Target, the ribosomal processing cysteine protease Prp from Clostridia: MTEITVFLKGGKPIGFDAHGHTGYAECGEDIVCAAVSAITQTAAMGVSELVRCPAALEIKYGGLYLMLEKTVKGSKLQQAELILGTMLLGLRSVEQDYSDYLKLTEREV

Starting binder, a nanobody numbered sequentially rather than by an antibody scheme: QVQLVESGGGLVQAGGSLRLSCAASGFTSSFRFVYWYRQAPGKEREWVAAIAISTGNTRYADSVKGRFTISRDNAKNTVYLQMNSLKPEDTAVYYCNVIELSLLRPPGQYWGQGTQVTVSA

Here is the predicted structure of the unmutated complex.
């Protein structure tokens, strides 16, 4: 099972922490793993490359961690929140169909 | 196979300069983020600077802002850390770290071996 925590501030997504493996299928054939990986990594690319938003991006215990820096404000913050909100919609859709393999948690910080 | 090789460390007097290099090979994605970290004896590793390979976007820790510059040479697949106005508190082993995003696989993280920087008073 993959566990993803999306961090909220004022109800808006500002980061996430992804852990574990989906365990849906063998490596290279796991469509749930591929979907989660594509959704989270595309969001990280958008925040970093398109918005050019200051964010911590790390690998922690085999999973991707992203957190917007506290100094992020204005239009960069709004754009990053939109990208992370889009990520959250995608992850919710995956969880709806594959809840035995993905646990999504939203946590206000 | 991924390899990271740091170089350019050494002994320098306070106020001096050094340029560190991180030469990379074996990556298959252009979506890479390169970090410099440092670790002094008995202390926790701390982040120093970062660059996104595809855009050239940079970030710096407050302790080095204005003194250090991270840059890239995509033709040589190499990232540099230019360190100016060095202080004794900059003494540490400096590590190159790369995060590679590949979309359909979990992200990769790779570390170099480290290079020693020693700044004498």
């Amino acid at each position: 099972m993959t566990e993803i925590t999306v961090f909220l501030k004022g109800g808006k997504p500002i980061g996430f922490d992804a852990h574990g493996h989906t365990g849906y299928a063998e490596c290279g054939e796991d469509i749930v793993c591929a979907a989660v990986s594509a959704i989270t990594q595309t969001a990280a690319m958008g925040v970093s490359e398109l918005v050019r938003c200051p964010a911590a991006l790390e690998i922690k215990y085999g999973g991707l961690y992203l957190m917007l820096e506290k100094t992020v404000k204005g239009s960069k913050l709004q754009q990053a929140e939109l990208i992370l909100g889009t990520m959250l919609l995608g992850l919710r859709s995956v969880e709806q169909d594959y809840s035995d393999y993905l646990k999504l948690t939203e946590r206000e910080v | 196979q991924v390899q990271l090789v740091e170089s350019g460390g050494g002994l320098v007097q306070a106020g001096g300069s050094l340029r560190l290099s991180c030469a990379a090979s074996g990556f298959t994605s252009s979506f890479r983020f390169v970090y410099w970290y440092r670790q002094a004896p008995g202390k926790e590793r701390e982040w120093v600077a970062a660059i996104a390979i595809s855009t050239g976007n940079t970030r710096y820790a407050d302790s080095v802002k204005g003194r250090f510059t991270i840059s890239r040479d995509n033709a040589k697949n190499t990232v540099y850390l230019q360190m100016n106005s060095l202080k004794p508190e900059d003494t540490a082993v400096y590590y190159c770290n790369v995060i590679e995003l590949s979309l359909l696989r979990p992200p990769g993280q790779y570390w170099g071996q480290g290079t020693q920087v020693t700044v004498s008073a």

The site spans a helical stretch of the target from Cys33 to Glu49, a loop carrying Arg52, and strand residues including Leu57, Ile59 and Leu64. Every structure and outcome here is computed, and no affinity is measured. All mutations are in the binder, and each mutant is made from and compared with the running best, initially the starting design.

Q: Binder Phe33 rests on target Ser48, Glu49 and Leu57, and Thr55 hydrogen-bonds to Glu49. Leu104 grazes the target helix, and Arg105's backbone bonds to target Gln41. What does F33N/T55I/L104F/R105I do?

A: It is predicted to impair binding severely, leaving no reliable pose. Losing the aromatic ring may contribute, but no mutation can be singled out.

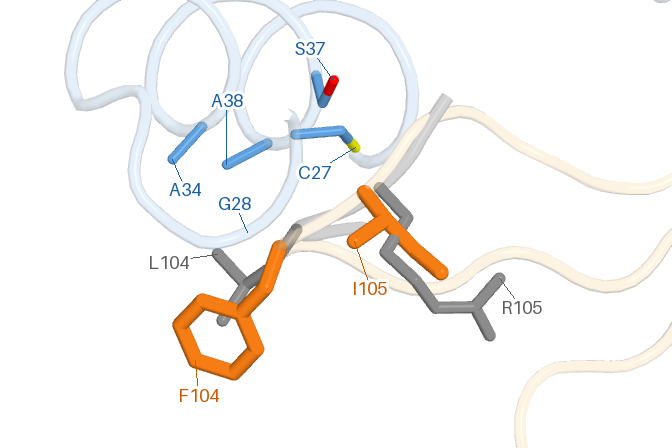
R105I and L104F near target Ala34, Ser37 and Ala38, with old side chains gray, new ones orange and target residues blue. The close-ups each come from a single predicted structure, whose polar contacts are dashed; the discussion ignores those that don't recur across predictions.

Q: In CDR3, Leu101 lies against target Gln41 and Met45. How does L101F fare?

A: This mutant is predicted to improve binding and becomes the running best. Phe101 also reaches target Ala44 and Leu64, so the ring probably fills a hydrophobic hollow more completely.

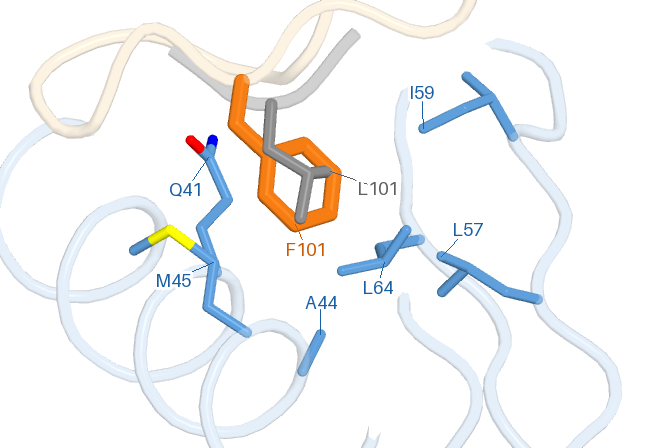
L101F among target Gln41, Ala44, Met45 and Leu64.

Q: Binder Leu104 now touches target Ala34. What follows from F101L/L104S, which also reverses the last mutation?

A: Binding is predicted to be greatly impaired, and no dependable pose emerges. The starting design docks with Leu101, so suspicion falls on the small, polar Ser104.

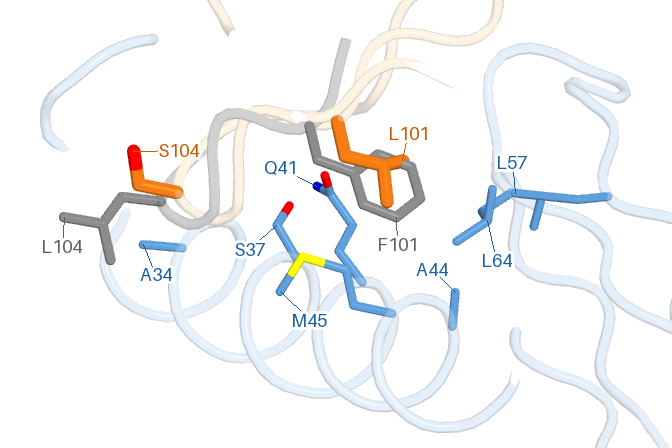
F101L and L104S near target Ala34, Gln41 and Met45.

Q: Binder Ser54 has no stable partner, Asn57 meets target Glu49 and Arg52, and Pro107 sits on target Gln41, Ile59 and Leu64. What about S54G/N57L/P107T?

A: The combination is predicted to impair binding sharply. Leu57 in the binder cannot hydrogen-bond to target Glu49, and Thr107 bonds to Gln41 but leaves Leu64. Either loss could matter.

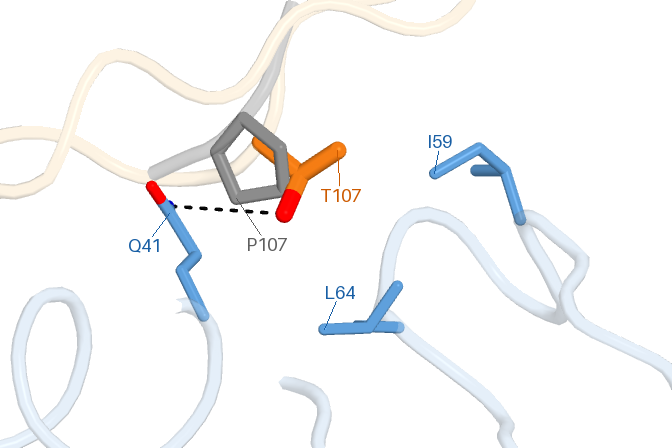
P107T beside target Gln41, Ile59 and Leu64.

Q: Binder Phe33, Leu104 and Pro106 touch target Glu49, Ala34 and Cys33 respectively, and Ser102's backbone bonds to target Gln41. How does F33D/S102G/L104D/P106G compare?

A: It is predicted to impair binding drastically, with no credible pose. Asp33 may repel target Glu49, and two glycines may loosen CDR3.

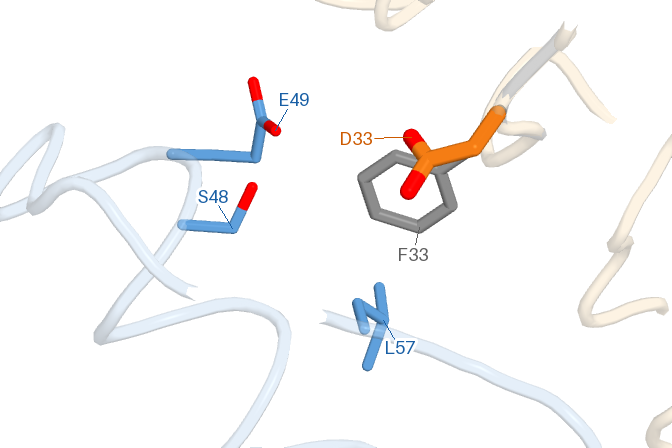
F33D laid onto the earlier design's pose, near target Ser48, Glu49 and Leu57.

Q: The backbone of binder Leu103 hydrogen-bonds to target Ala38 and Gln41. What is the effect of L103K?

A: Lysine is predicted to impair binding. Both bonds survive, so the contacts offer no explanation, though a charge near target Met45 may be costly.

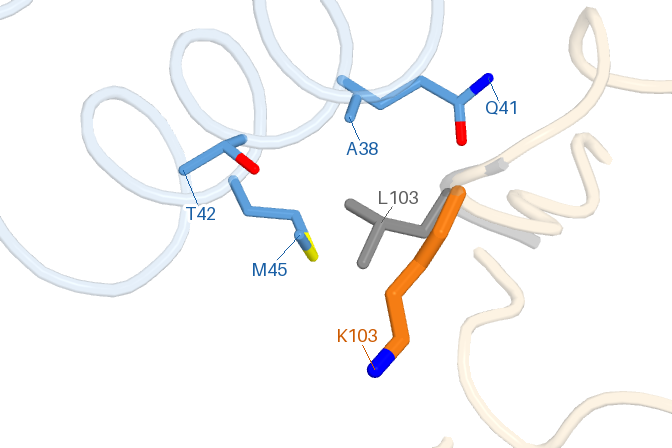
L103K beside target Ala38, Gln41, Thr42 and Met45.

Q: With binder Asn57 against target Glu49 and Arg52, and Leu103 held by its backbone, what does N57D/L103M bring?

A: The pair is predicted to improve binding and is carried forward. Asp57 forms a salt bridge with target Arg52, and Met103 nestles against target Gln41, Thr42 and Met45. Binder Arg32 also pairs with target Glu49, and Tyr35 bonds to the backbone of target Leu57. Either mutation could be responsible.

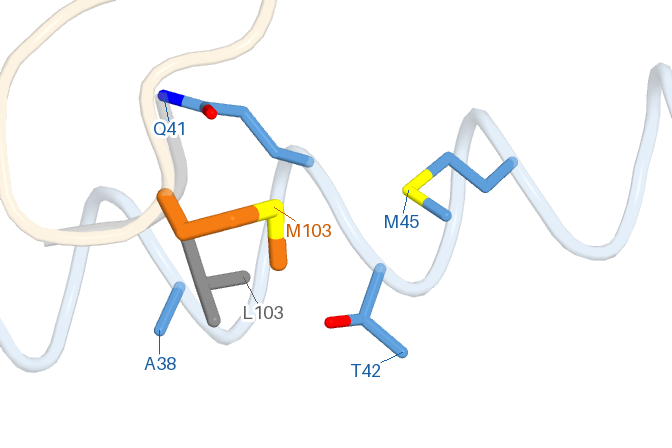
L103M beside target Ala38, Gln41, Thr42 and Met45.

Q: Besides those Tyr35 and Met103 contacts, binder Ser54 now bonds to target Glu49, and Thr55 touches Glu49 and Arg52. How does Y35W/S54F/T55R/M103I fare?

A: A large impairment of binding is predicted. The Tyr35 and Ser54 hydrogen bonds vanish, Arg32 loses its salt bridge, and Ile103 misses target Thr42 and Met45. Arg55 also sits close to target Arg52, where repulsion is likely.

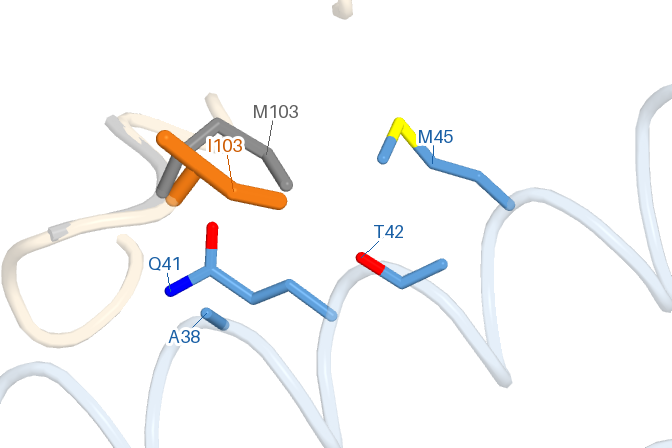
M103I beside target Ala38, Gln41, Thr42 and Met45.

Q: Binder Phe101 and Met103 flank target Met45, while Arg105's backbone bonds to target Ser37 and Gln41. What happens with F101L/M103L/R105A?

A: This mutant is predicted to impair binding. Both leucines cover less of the target, and Ala105 loses the Ser37 bond. The earlier L101F result makes the missing ring a likely contributor.

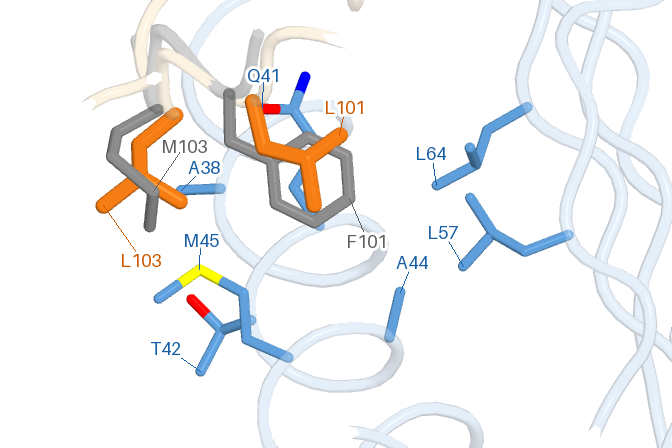
M103L and F101L near target Gln41, Thr42, Met45 and Leu64.

Q: Binder Arg32 and Ser54 engage target Glu49, Phe33 rests on target Ser48 and Leu57, and Phe101 fills its hollow. What of R32I/F33Y/S54P/F101N?

A: Binding is predicted to be heavily impaired, and the pose becomes uncertain. Removing two partners of Glu49 along with the Phe101 ring plausibly explains it.

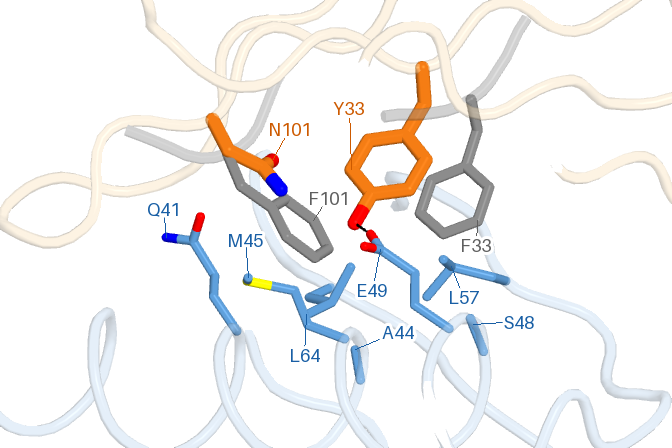
F101N and F33Y near target Met45, Glu49, Leu57 and Leu64.

Q: Binder Thr55 touches target Glu49 and Arg52, Leu104 touches target Ala34, and Arg105 bonds through its backbone. What does T55S/L104I/R105G do?

A: It is predicted to impair binding. Gly105 keeps the backbone bonds, but Ser55 has no lasting contact and Ile104 only brushes the target, suggesting poorer packing.

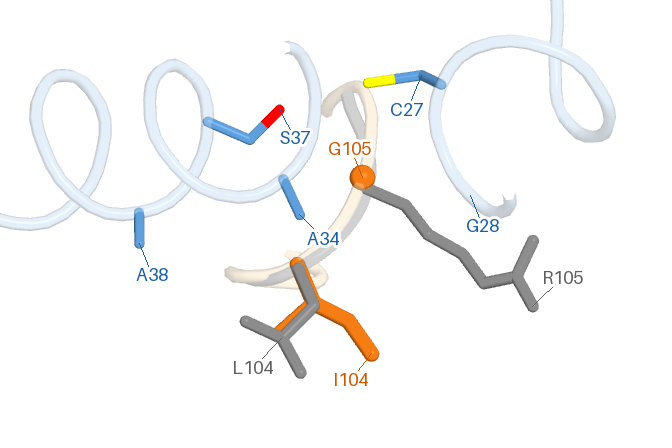
R105G and L104I near target Ala34, Ser37 and Ala38.

Q: Binder Thr55 and Asp57 engage target Arg52, while Pro107 and Gln109 lie on target Ile59. How does T55I/D57N/P107A/Q109F compare?

A: These mutations are predicted to impair binding markedly. Phe109 still meets Ile59, but Ile55 and Asn57 disengage and Ala107 hardly reaches the target. The lost salt bridge and proline packing may both count.

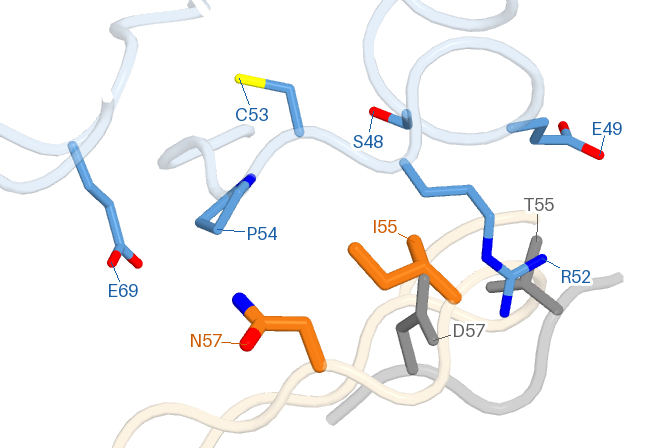
T55I and D57N near target Glu49 and Arg52.

Q: Binder Ala52 has no stable partner, Thr55 touches target Glu49 and Arg52, and Ser102's backbone bonds to target Gln41. What comes of A52V/T55V/S102N?

A: The mutant is predicted to improve binding and becomes the running best. Val52 reaches target Ser48, Val55 preserves threonine's shape and packing, and Asn102 keeps the backbone bond. A snugger CDR2 is one possible reason.

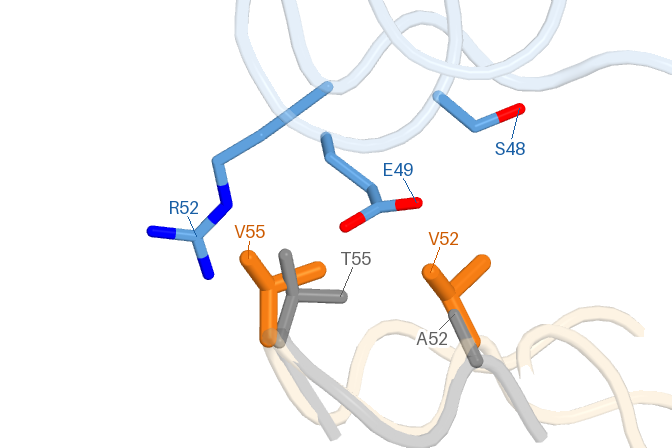
T55V and A52V near target Ser48, Glu49 and Arg52.

Q: Binder Met103 bonds to target Ala38 and Gln41 and covers Thr42 and Met45. What about M103P?

A: Proline is predicted to impair binding. It keeps the Ala38 bond but loses the other contacts, probably because it is short and has no backbone NH to donate.

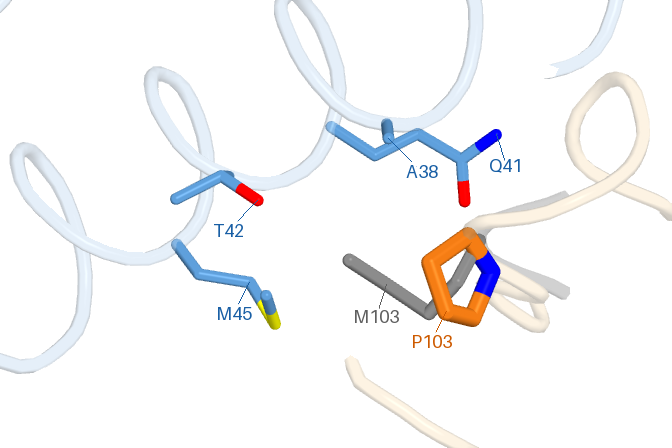
M103P beside target Ala38, Gln41, Thr42 and Met45.

Q: Binder Phe33 rests on target Ser48 and Leu57. What does F33Y do alone?

A: It is predicted to leave binding essentially unchanged, so Phe33 stays. Tyrosine keeps the packing and bonds to target Glu49, a gain perhaps offset by binder Ile99 leaving target Leu57.

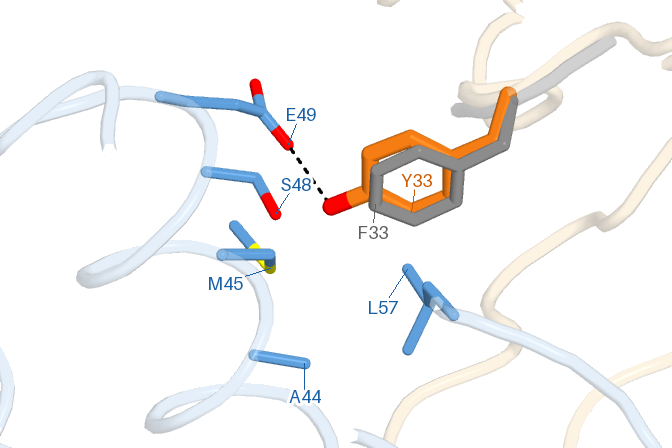
F33Y near target Ser48, Glu49 and Leu57.

Q: Binder Val34 and Gly108 lack stable target contacts, while Met103 and Arg105 both engage target Gln41. How does V34A/M103L/R105A/G108R fare?

A: It is predicted to improve binding, and all four mutations are kept. The backbone bonds persist, Leu103 packs less and Arg108 merely grazes target Ile59, so the contacts do not explain the gain. Since M103L/R105A is tolerated here, F101L looks more responsible for the earlier F101L/M103L/R105A result.

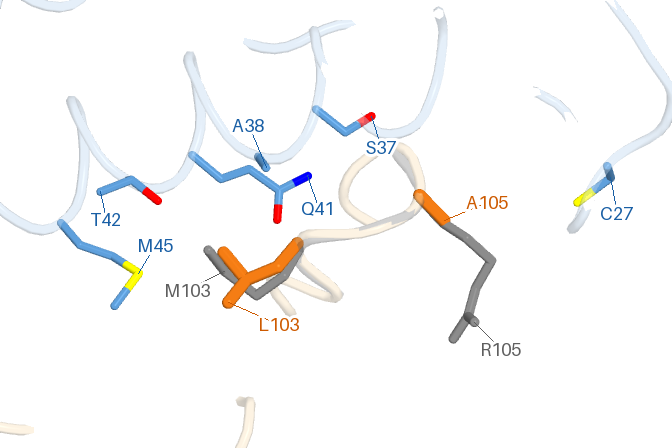
M103L and R105A near target Ser37, Ala38, Gln41 and Met45.

Q: Binder Phe101 contacts target Gln41, Ala44, Met45 and Leu64. What is the effect of F101Q?

A: Glutamine is predicted to impair binding. It retains only Met45, and binder Leu103 loses its bond to target Gln41. A polar side chain apparently fills this hollow poorly.

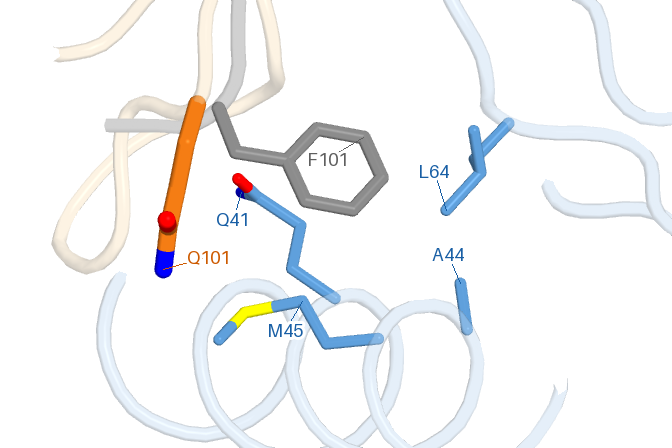
F101Q among target Gln41, Ala44, Met45 and Leu64.

The best design overall carries V34A/A52V/T55V/N57D/L101F/S102N/R105A/G108R and is predicted, with a confident interface, to bind far better than the start.

Its sequence: QVQLVESGGGLVQAGGSLRLSCAASGFTSSFRFAYWYRQAPGKEREWVAAIVISVGDTRYADSVKGRFTISRDNAKNTVYLQMNSLKPEDTAVYYCNVIEFNLLAPPRQYWGQGTQVTVSA

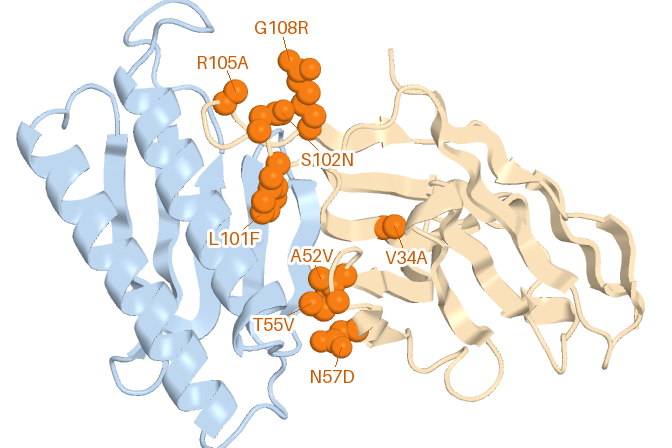
The final complex, with the target pale blue, the binder pale orange and side chains that differ from the start as orange spheres.

The predictions most clearly favor phenylalanine at binder position 101, over target Gln41, Ala44, Met45 and Leu64. The neighboring CDR3 backbone bonds to target Ser37, Ala38 and Gln41, with leucine or methionine suiting 103 and alanine sufficing at 105. Leu104, Pro106 and Pro107 are best retained, although the evidence comes from combined mutations.

In CDR1 and CDR2, the favored designs have an aromatic ring at 33, Tyr35 bonding to the target strand, and compact valines at 52 and 55. Binder Arg32 and Ser54 meet target Glu49, and binder Asp57 pairs with target Arg52. The predictions argue against smaller or polar residues at 101 and lysine or proline at 103, and more tentatively against polar residues at 104 and positive charge beside target Arg52.